Designing a nanobody against a Streptomyces acyl carrier protein

A leucine in a helix, with acidic side chains nearby, marks this site on the target, an acyl carrier protein from Streptomyces. The structures and binding effects described here, however plausible, are predictions rather than measurements.

Target sequence: MNQLTYTDLKALILACRSDLEELFESGDLSDTTFDEIDFDSLSRTELAEKINDSSGKEIPDDIVFEAATPRVLLEKVNAYLTGT

Starting nanobody: EVQLAESGGGLVEPGGSLRLSCAASGRTSGILRMGWGRQAPGKQRELVATIIGRSNINYVDSVKGRFTISRDNAKNTVYLQMNSLKPEDTAVYYCNALSRVSRGTVAESWGQGTQVTVSS

Co-folded model of the target and the binder:
Amino acid sequence: MNQLTYTDLKALILACRSDLEELFESGDLSDTTFDEIDFDSLSRTELAEKINDSSGKEIPDDIVFEAATPRVLLEKVNAYLTGT
Amino acid sequence: EVQLAESGGGLVEPGGSLRLSCAASGRTSGILRMGWGRQAPGKQRELVATIIGRSNINYVDSVKGRFTISRDNAKNTVYLQMNSLKPEDTAVYYCNALSRVSRGTVAESWGQGTQVTVSS
């Protein structure tokens, strides 16, 4: 996988926290912060592992832990994957 | 657990307005989403407006542009401003909250409901 889509990222987030499925059904959460959806540090760690497994690369942890929203996370991961 | 208390329902003519209020109490620190659902006669209950955090607001198409959900700074009270009301909006309106019960577990709570009737 060379780039993630938002749908890919949503699936990875829900794999970490399936209890959040109803929140994602409420609307687009791209600009909602991870704190606002109760996405704690353990979930962030699991998400980082899943992104690495899915992309086949080792994404720097600071990208995953410092991104405030799913949109920012997706953009930073894809920039890393494409070398930009 | 979270308790929800609605108010503001009533009888109004088509084209009129009503403002619903919902006060949340109990374990409110775990609330992730608040919103309003409605159940018209013979229909299933449906969420019509939701708010997550400060600004993630969503409406069903049938109420867009007419209904506005808002929340006070404390996040424990939500409002539904209903303008340009139509007979099709007649329903029992319920306040709704989705809240964390424990790590990795959320629960949905509903209030008792308030009747809104739009009729001439």

Numbering is sequential along each chain and follows no antibody scheme. That leucine is the target's Leu23, and all three binding loops reach it: Leu32 from CDR1, Ile52 from CDR2 and Leu98 from CDR3. The binder's Arg33, Arg100 and Arg103 form salt bridges with the target's Glu22, Asp38 and Asp40, respectively. Each trial edits the best design so far, called the reference.

1. By the model's reckoning, the T50M variant is a stronger binder than the starting design. In CDR2, Thr50 only grazes the target's Ser26, whereas the longer methionine rests against it. The binder's Ile52 also gains contact with target Ser26 and Leu29, and its Leu32 with target Asp38, suggesting a snugger fit overall. This variant becomes the reference.

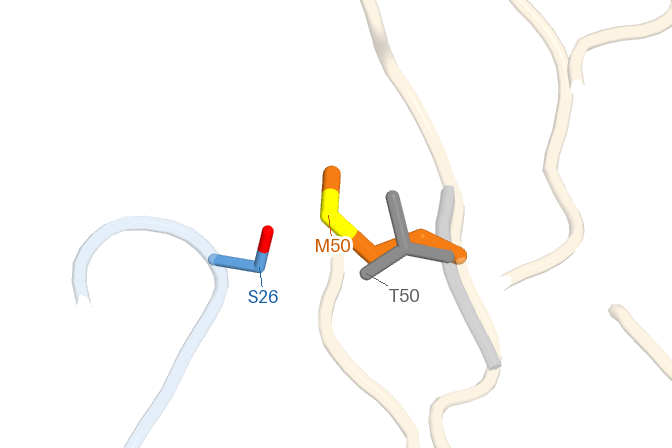
T50M beside target Ser26, with the old side chain gray, the new one orange and the target blue. Here and below, any dashes link polar atoms that lie close in one sampled model; the description keeps to bonds found in a majority of the models.

2. Were the binder to take on I52Q/R103E, the predicted result would be a large loss of binding. No reliable complex emerges. Glutamine puts a polar group where Ile52 meets target Leu23 and Leu29, and glutamate reverses the CDR3 charge facing target Asp40. Either could be responsible.

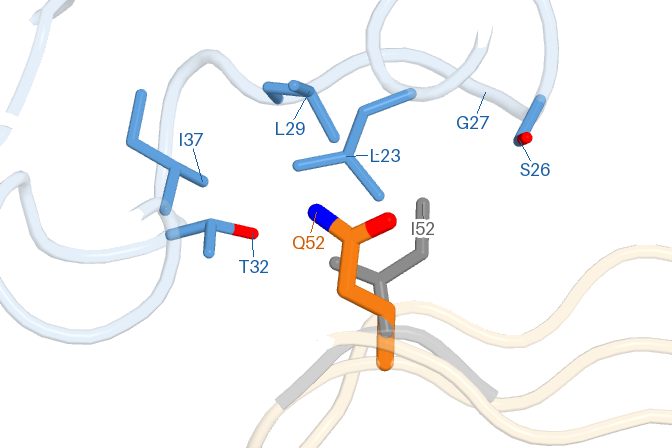
I52Q, overlaid on the reference pose, near target Leu23, Ser26 and Leu29.

3. N58S, when placed in the reference, shifts computed binding unfavorably. Asn58 in CDR2 hydrogen-bonds to the backbone of target Ser26, which serine seems too short to do. Among other rearrangements, the binder's Ile52 loses its packing against target Ser26, and its Arg33 against target Leu23.

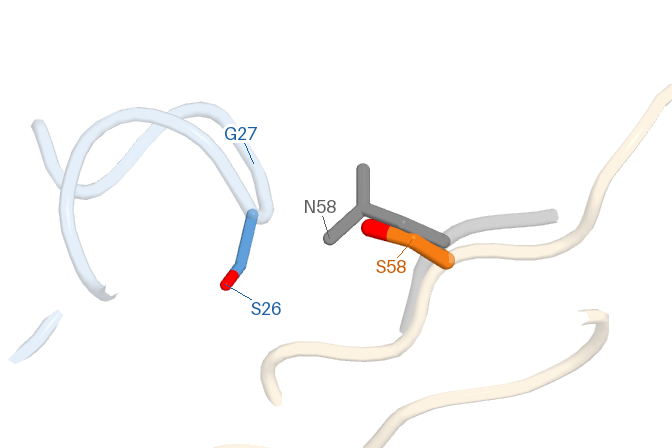
N58S beside target Ser26 and Gly27.

4. The model rates the R54H variant about as good a binder as the reference. This CDR2 residue keeps its backbone hydrogen bond to target Glu36, and histidine adds packing and another hydrogen bond there. The binder's Asn58 loses its bond to target Ser26, perhaps offsetting the gain. Arg54 stays.

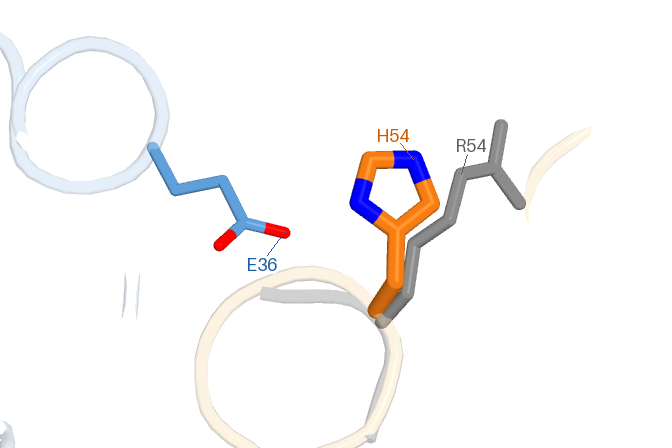
R54H beside target Glu36.

5. With M50N/R103H/G104N, the expected result is an improvement in binding. Asn50 gives up methionine's packing against target Ser26. In CDR3, His103 drops the salt bridge to target Asp40 but stays against Leu42, and its backbone hydrogen-bonds to target Arg17. Asn104 bonds to the backbone of target Ser18, where glycine offers little contact. These new bonds may outweigh the losses, though no single edit can be credited. All three are carried forward.

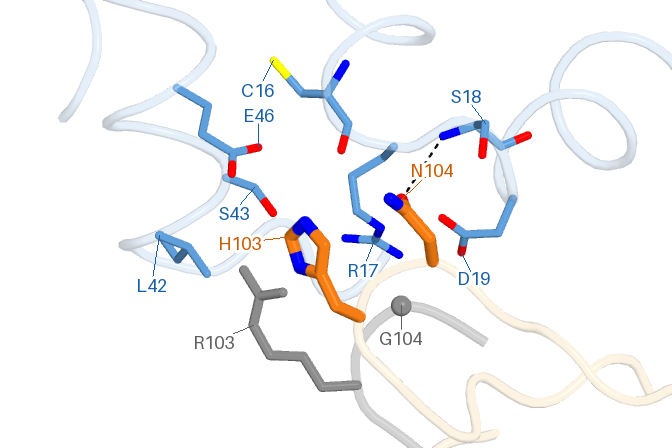
R103H/G104N near target Arg17, Ser18 and Leu42.

6. A107E leaves predicted binding about where it was. Neither alanine nor glutamate at this CDR3 position makes lasting contact with the target, which probably explains why the added charge is tolerated. The edit is not kept.

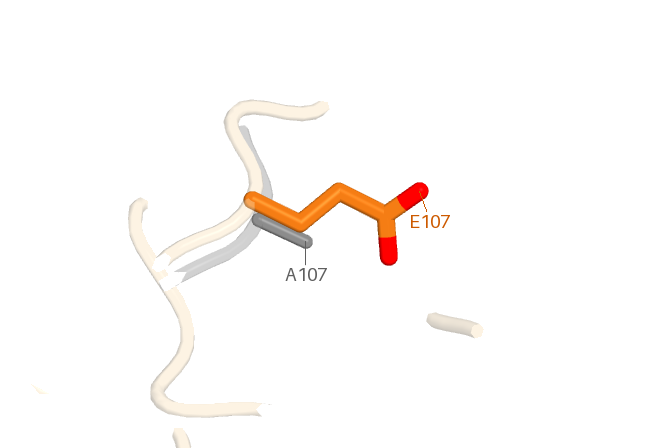
A107E, with no target residue close enough to draw.

7. The L32F/R33V/G53S variant is modelled as a far weaker binder, with no dependable placement on the target. Valine cannot reproduce Arg33's salt bridge to target Glu22 or its hydrogen bond to Ser26. Phenylalanine may also crowd target Leu23 and Ile37, and serine may strain CDR2 near target Glu36.

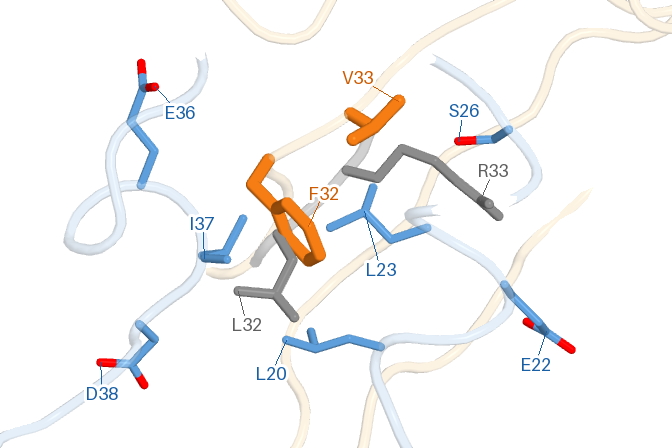
L32F/R33V near target Glu22, Leu23, Ser26 and Ile37.

8. Were the binder to adopt N104S/V106Y, predicted binding would fall sharply. The pose is uncertain, so we reason from the old CDR3 contacts. Serine may miss the backbone of target Ser18, and tyrosine may be too bulky for valine's place against target Asp19.

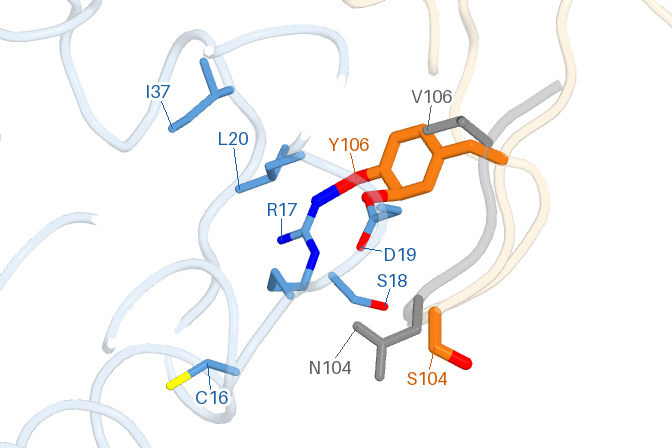
N104S/V106Y near target Ser18 and Asp19.

9. R33D/N56Q/N58E shifts computed binding strongly for the worse, leaving no convincing complex. Aspartate replaces the positive partner of target Glu22, and glutamate brings further negative charge toward an acidic surface, so repulsion is plausible. Lengthening Asn56 in CDR2 could also break its hydrogen bonds to target Thr32 and the Asp28 backbone.

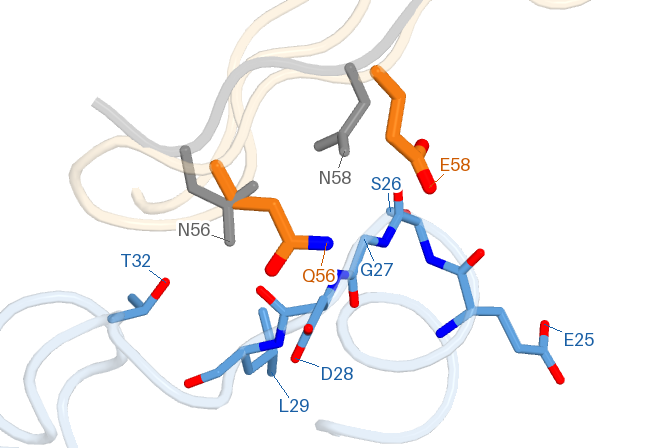
N56Q/N58E, overlaid on the reference pose, near target Ser26, Asp28 and Thr32.

10. By the model's estimate, L32P/R54P/S55G makes a much weaker binder. Its position on the target is unresolved. Proline probably forfeits Leu32's packing against target Leu23 and Ile37. In CDR2, a rigid proline beside a flexible glycine could reshape the backbone that bonds to target Glu36.

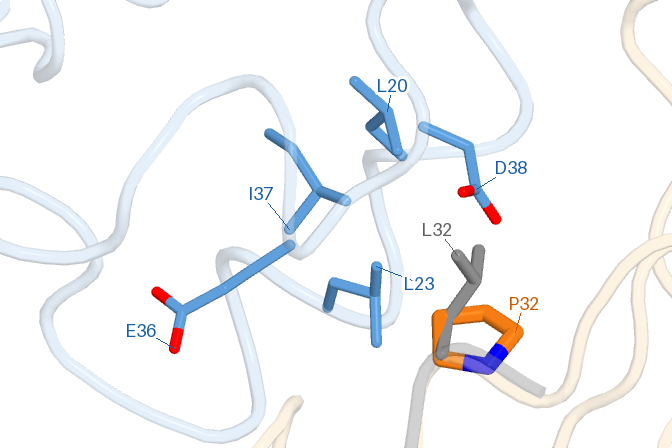
L32P near target Leu23 and Ile37.

11. Were the binder to carry N58Q, a loss of binding would be expected. Glutamine lies against target Ser26 without asparagine's hydrogen bond. The binder's Ile52 loses packing with target Ser26 and Leu29, and its Arg33 with target Leu23. Shorter and longer replacements both loosen these neighbors, suggesting that asparagine's length suits the spot.

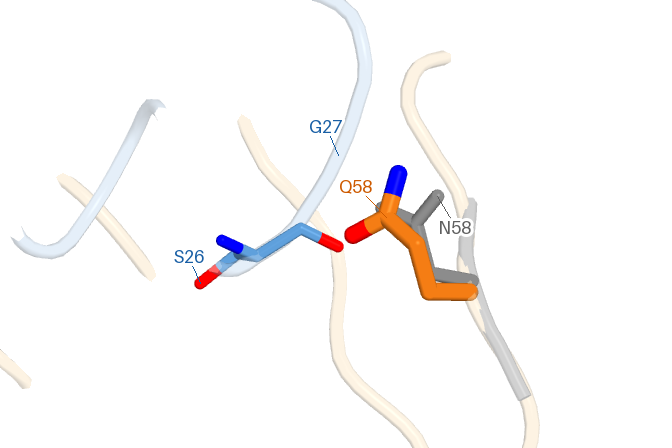
N58Q beside target Ser26 and Gly27.

12. L32I/L98M/V106I, placed in the reference, lowers predicted binding. Met98 preserves the contacts with target Glu22 and Leu23, and Ile106 reaches target Leu20 as well as Asp19. Ile32, however, only brushes target Leu23 and leaves Ile37. Branching nearer the backbone may fit poorly here, although the trial does not isolate that edit.

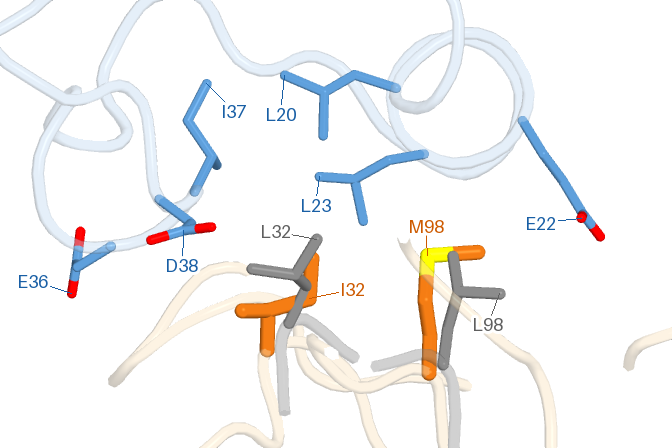
L32I/L98M near target Glu22, Leu23 and Ile37.

13. The R33K/S55G/L98G variant is computed to bind far more weakly than the reference. Lys33 still meets target Leu23 but loses arginine's bonds to Glu22 and Ser26, so positive charge alone does not preserve them. Gly98 has no side chain to cover target Glu22 and Leu23, while binder position 55 remains marginal. Both sets of lost contacts may contribute.

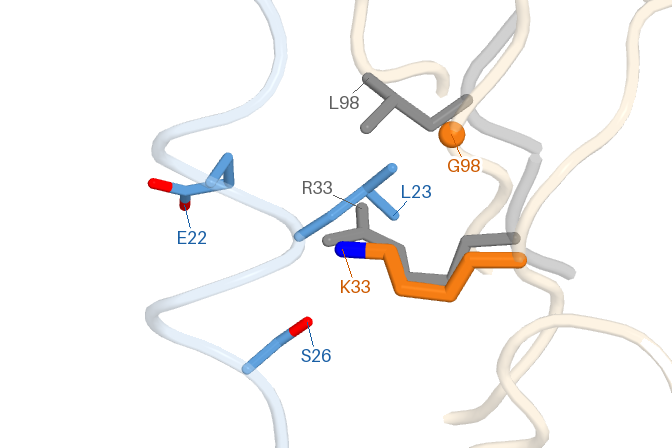
R33K/L98G near target Glu22, Leu23 and Ser26.

14. With I52R alone, the predicted result is a large loss of binding. The model finds no trustworthy pose. Ile52 nestles against target Leu23, Ser26 and Leu29, and this largely nonpolar patch probably cannot accommodate a long, charged side chain.

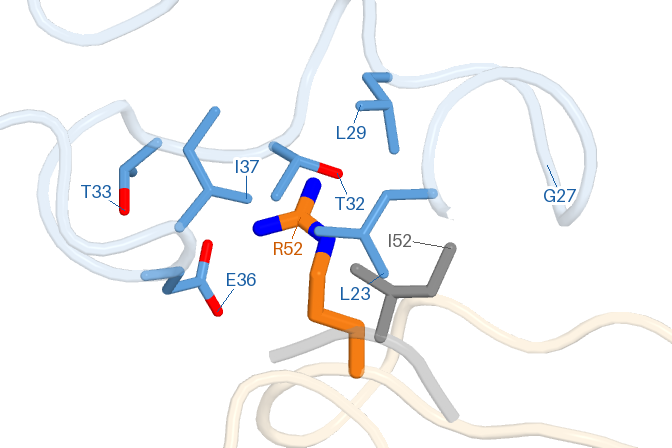
I52R, overlaid on the reference pose, near target Leu23 and Leu29.

15. I52L/N104H shifts modelled binding steeply downward. Leu52 keeps isoleucine's partners and adds target Gly27, while His104 hydrogen-bonds to target Ser18 in place of asparagine's bond to that residue's backbone. Elsewhere, amid gains and losses, the binder's Leu98 leaves target Leu23. The contacts do not readily explain so large a drop.

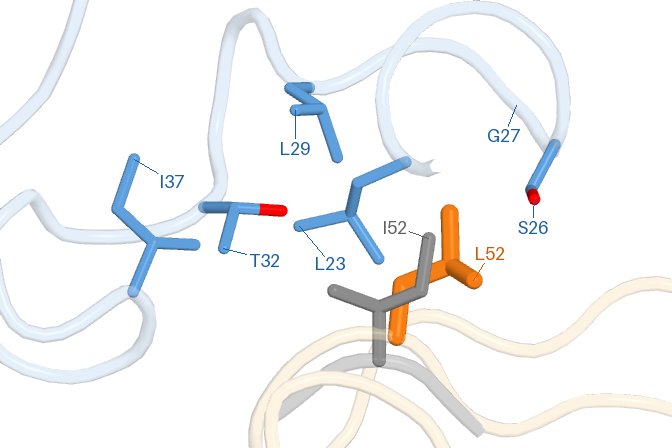
I52L near target Leu23, Ser26, Gly27 and Leu29.

16. By the model's reckoning, the R54E variant binds about as well as the reference. Glutamate retains the backbone hydrogen bond to target Glu36 and adds packing there. Arginine, histidine and glutamate fare alike, suggesting that the backbone matters most at this position. The reference is unchanged.

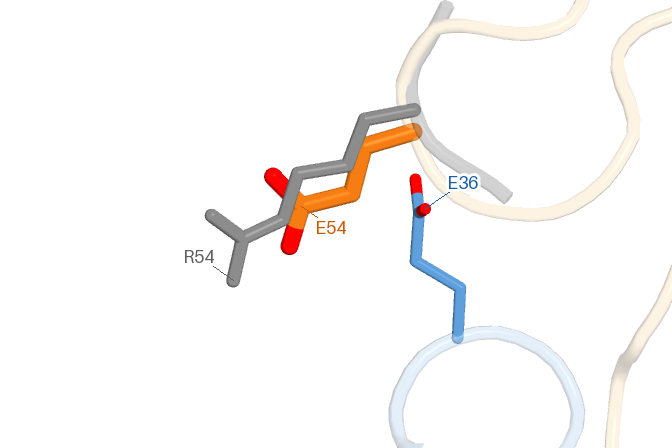
R54E beside target Glu36.

17. Were the binder to take on S102G/E108N, predicted binding would improve. Glu108 in CDR3 sits close to the similarly charged target Glu22, whereas neutral Asn108 hydrogen-bonds to it. Binder position 102 makes no lasting contact before or after. Relief of repulsion is the likelier cause, though glycine could help the loop settle. Both edits enter the reference.

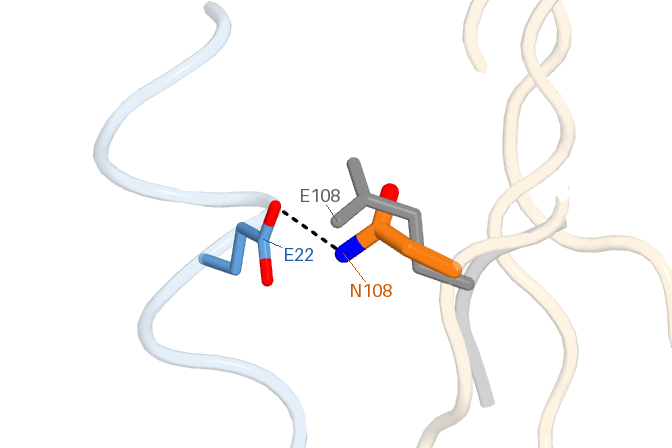
E108N beside target Glu22.

18. I52N/N104R, placed in the new reference, greatly weakens computed binding. No reliable pose is found. Asparagine is probably too small and polar for target Leu23 and Leu29. Arginine may also sacrifice the bond to target Ser18 while bringing like charge near target Arg17.

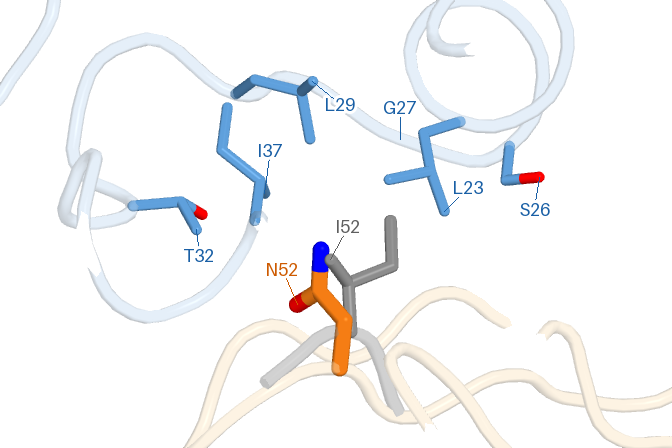
I52N, overlaid on the reference pose, near target Leu23, Ser26 and Leu29.

The best design comes from trial 17. It carries T50N/S102G/R103H/G104N/E108N and is predicted to bind far better than the start, with a confidently modelled interface.

Final sequence: EVQLAESGGGLVEPGGSLRLSCAASGRTSGILRMGWGRQAPGKQRELVANIIGRSNINYVDSVKGRFTISRDNAKNTVYLQMNSLKPEDTAVYYCNALSRVGHNTVANSWGQGTQVTVSS

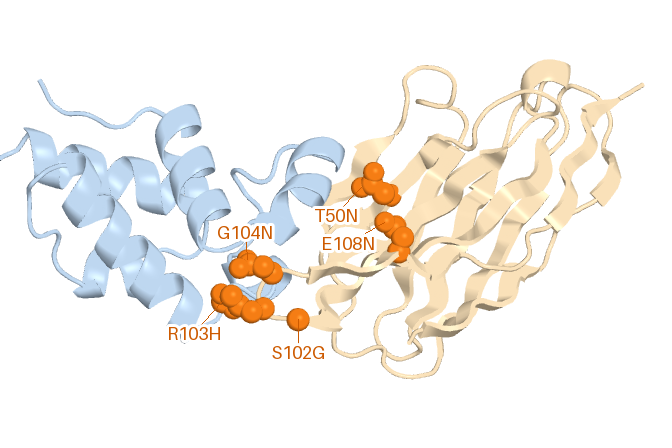
The final complex, with the target pale blue, the binder pale orange and side chains that differ from the start as orange spheres.

What does this target want from a binder? The predictions favor a closely fitted aliphatic cover for its Leu23, supplied by the binder's Leu32, Ile52 and Leu98. Every variant altering these fares worse, even with conservative replacements, although only I52R is tested alone.

Around that core, they favor binder Arg33 paired with target Glu22, and neutral Asn108 beside the same acid. Asparagine outperforms serine and glutamine at binder position 58, though its hydrogen bond is not evident in the final complex. The binder's Asn56 bonds to target Asp28 and Thr32, its untested Arg100 pairs with target Asp38 and Asp40, and its His103 and Asn104 hydrogen-bond to target Arg17 and Ser18. Binder positions 54 and 107 tolerate the changes tried. The predictions argue against charge or polarity at binder position 52, acidic side chains facing target Glu22 and, more tentatively, prolines or bulky aromatics at close contacts.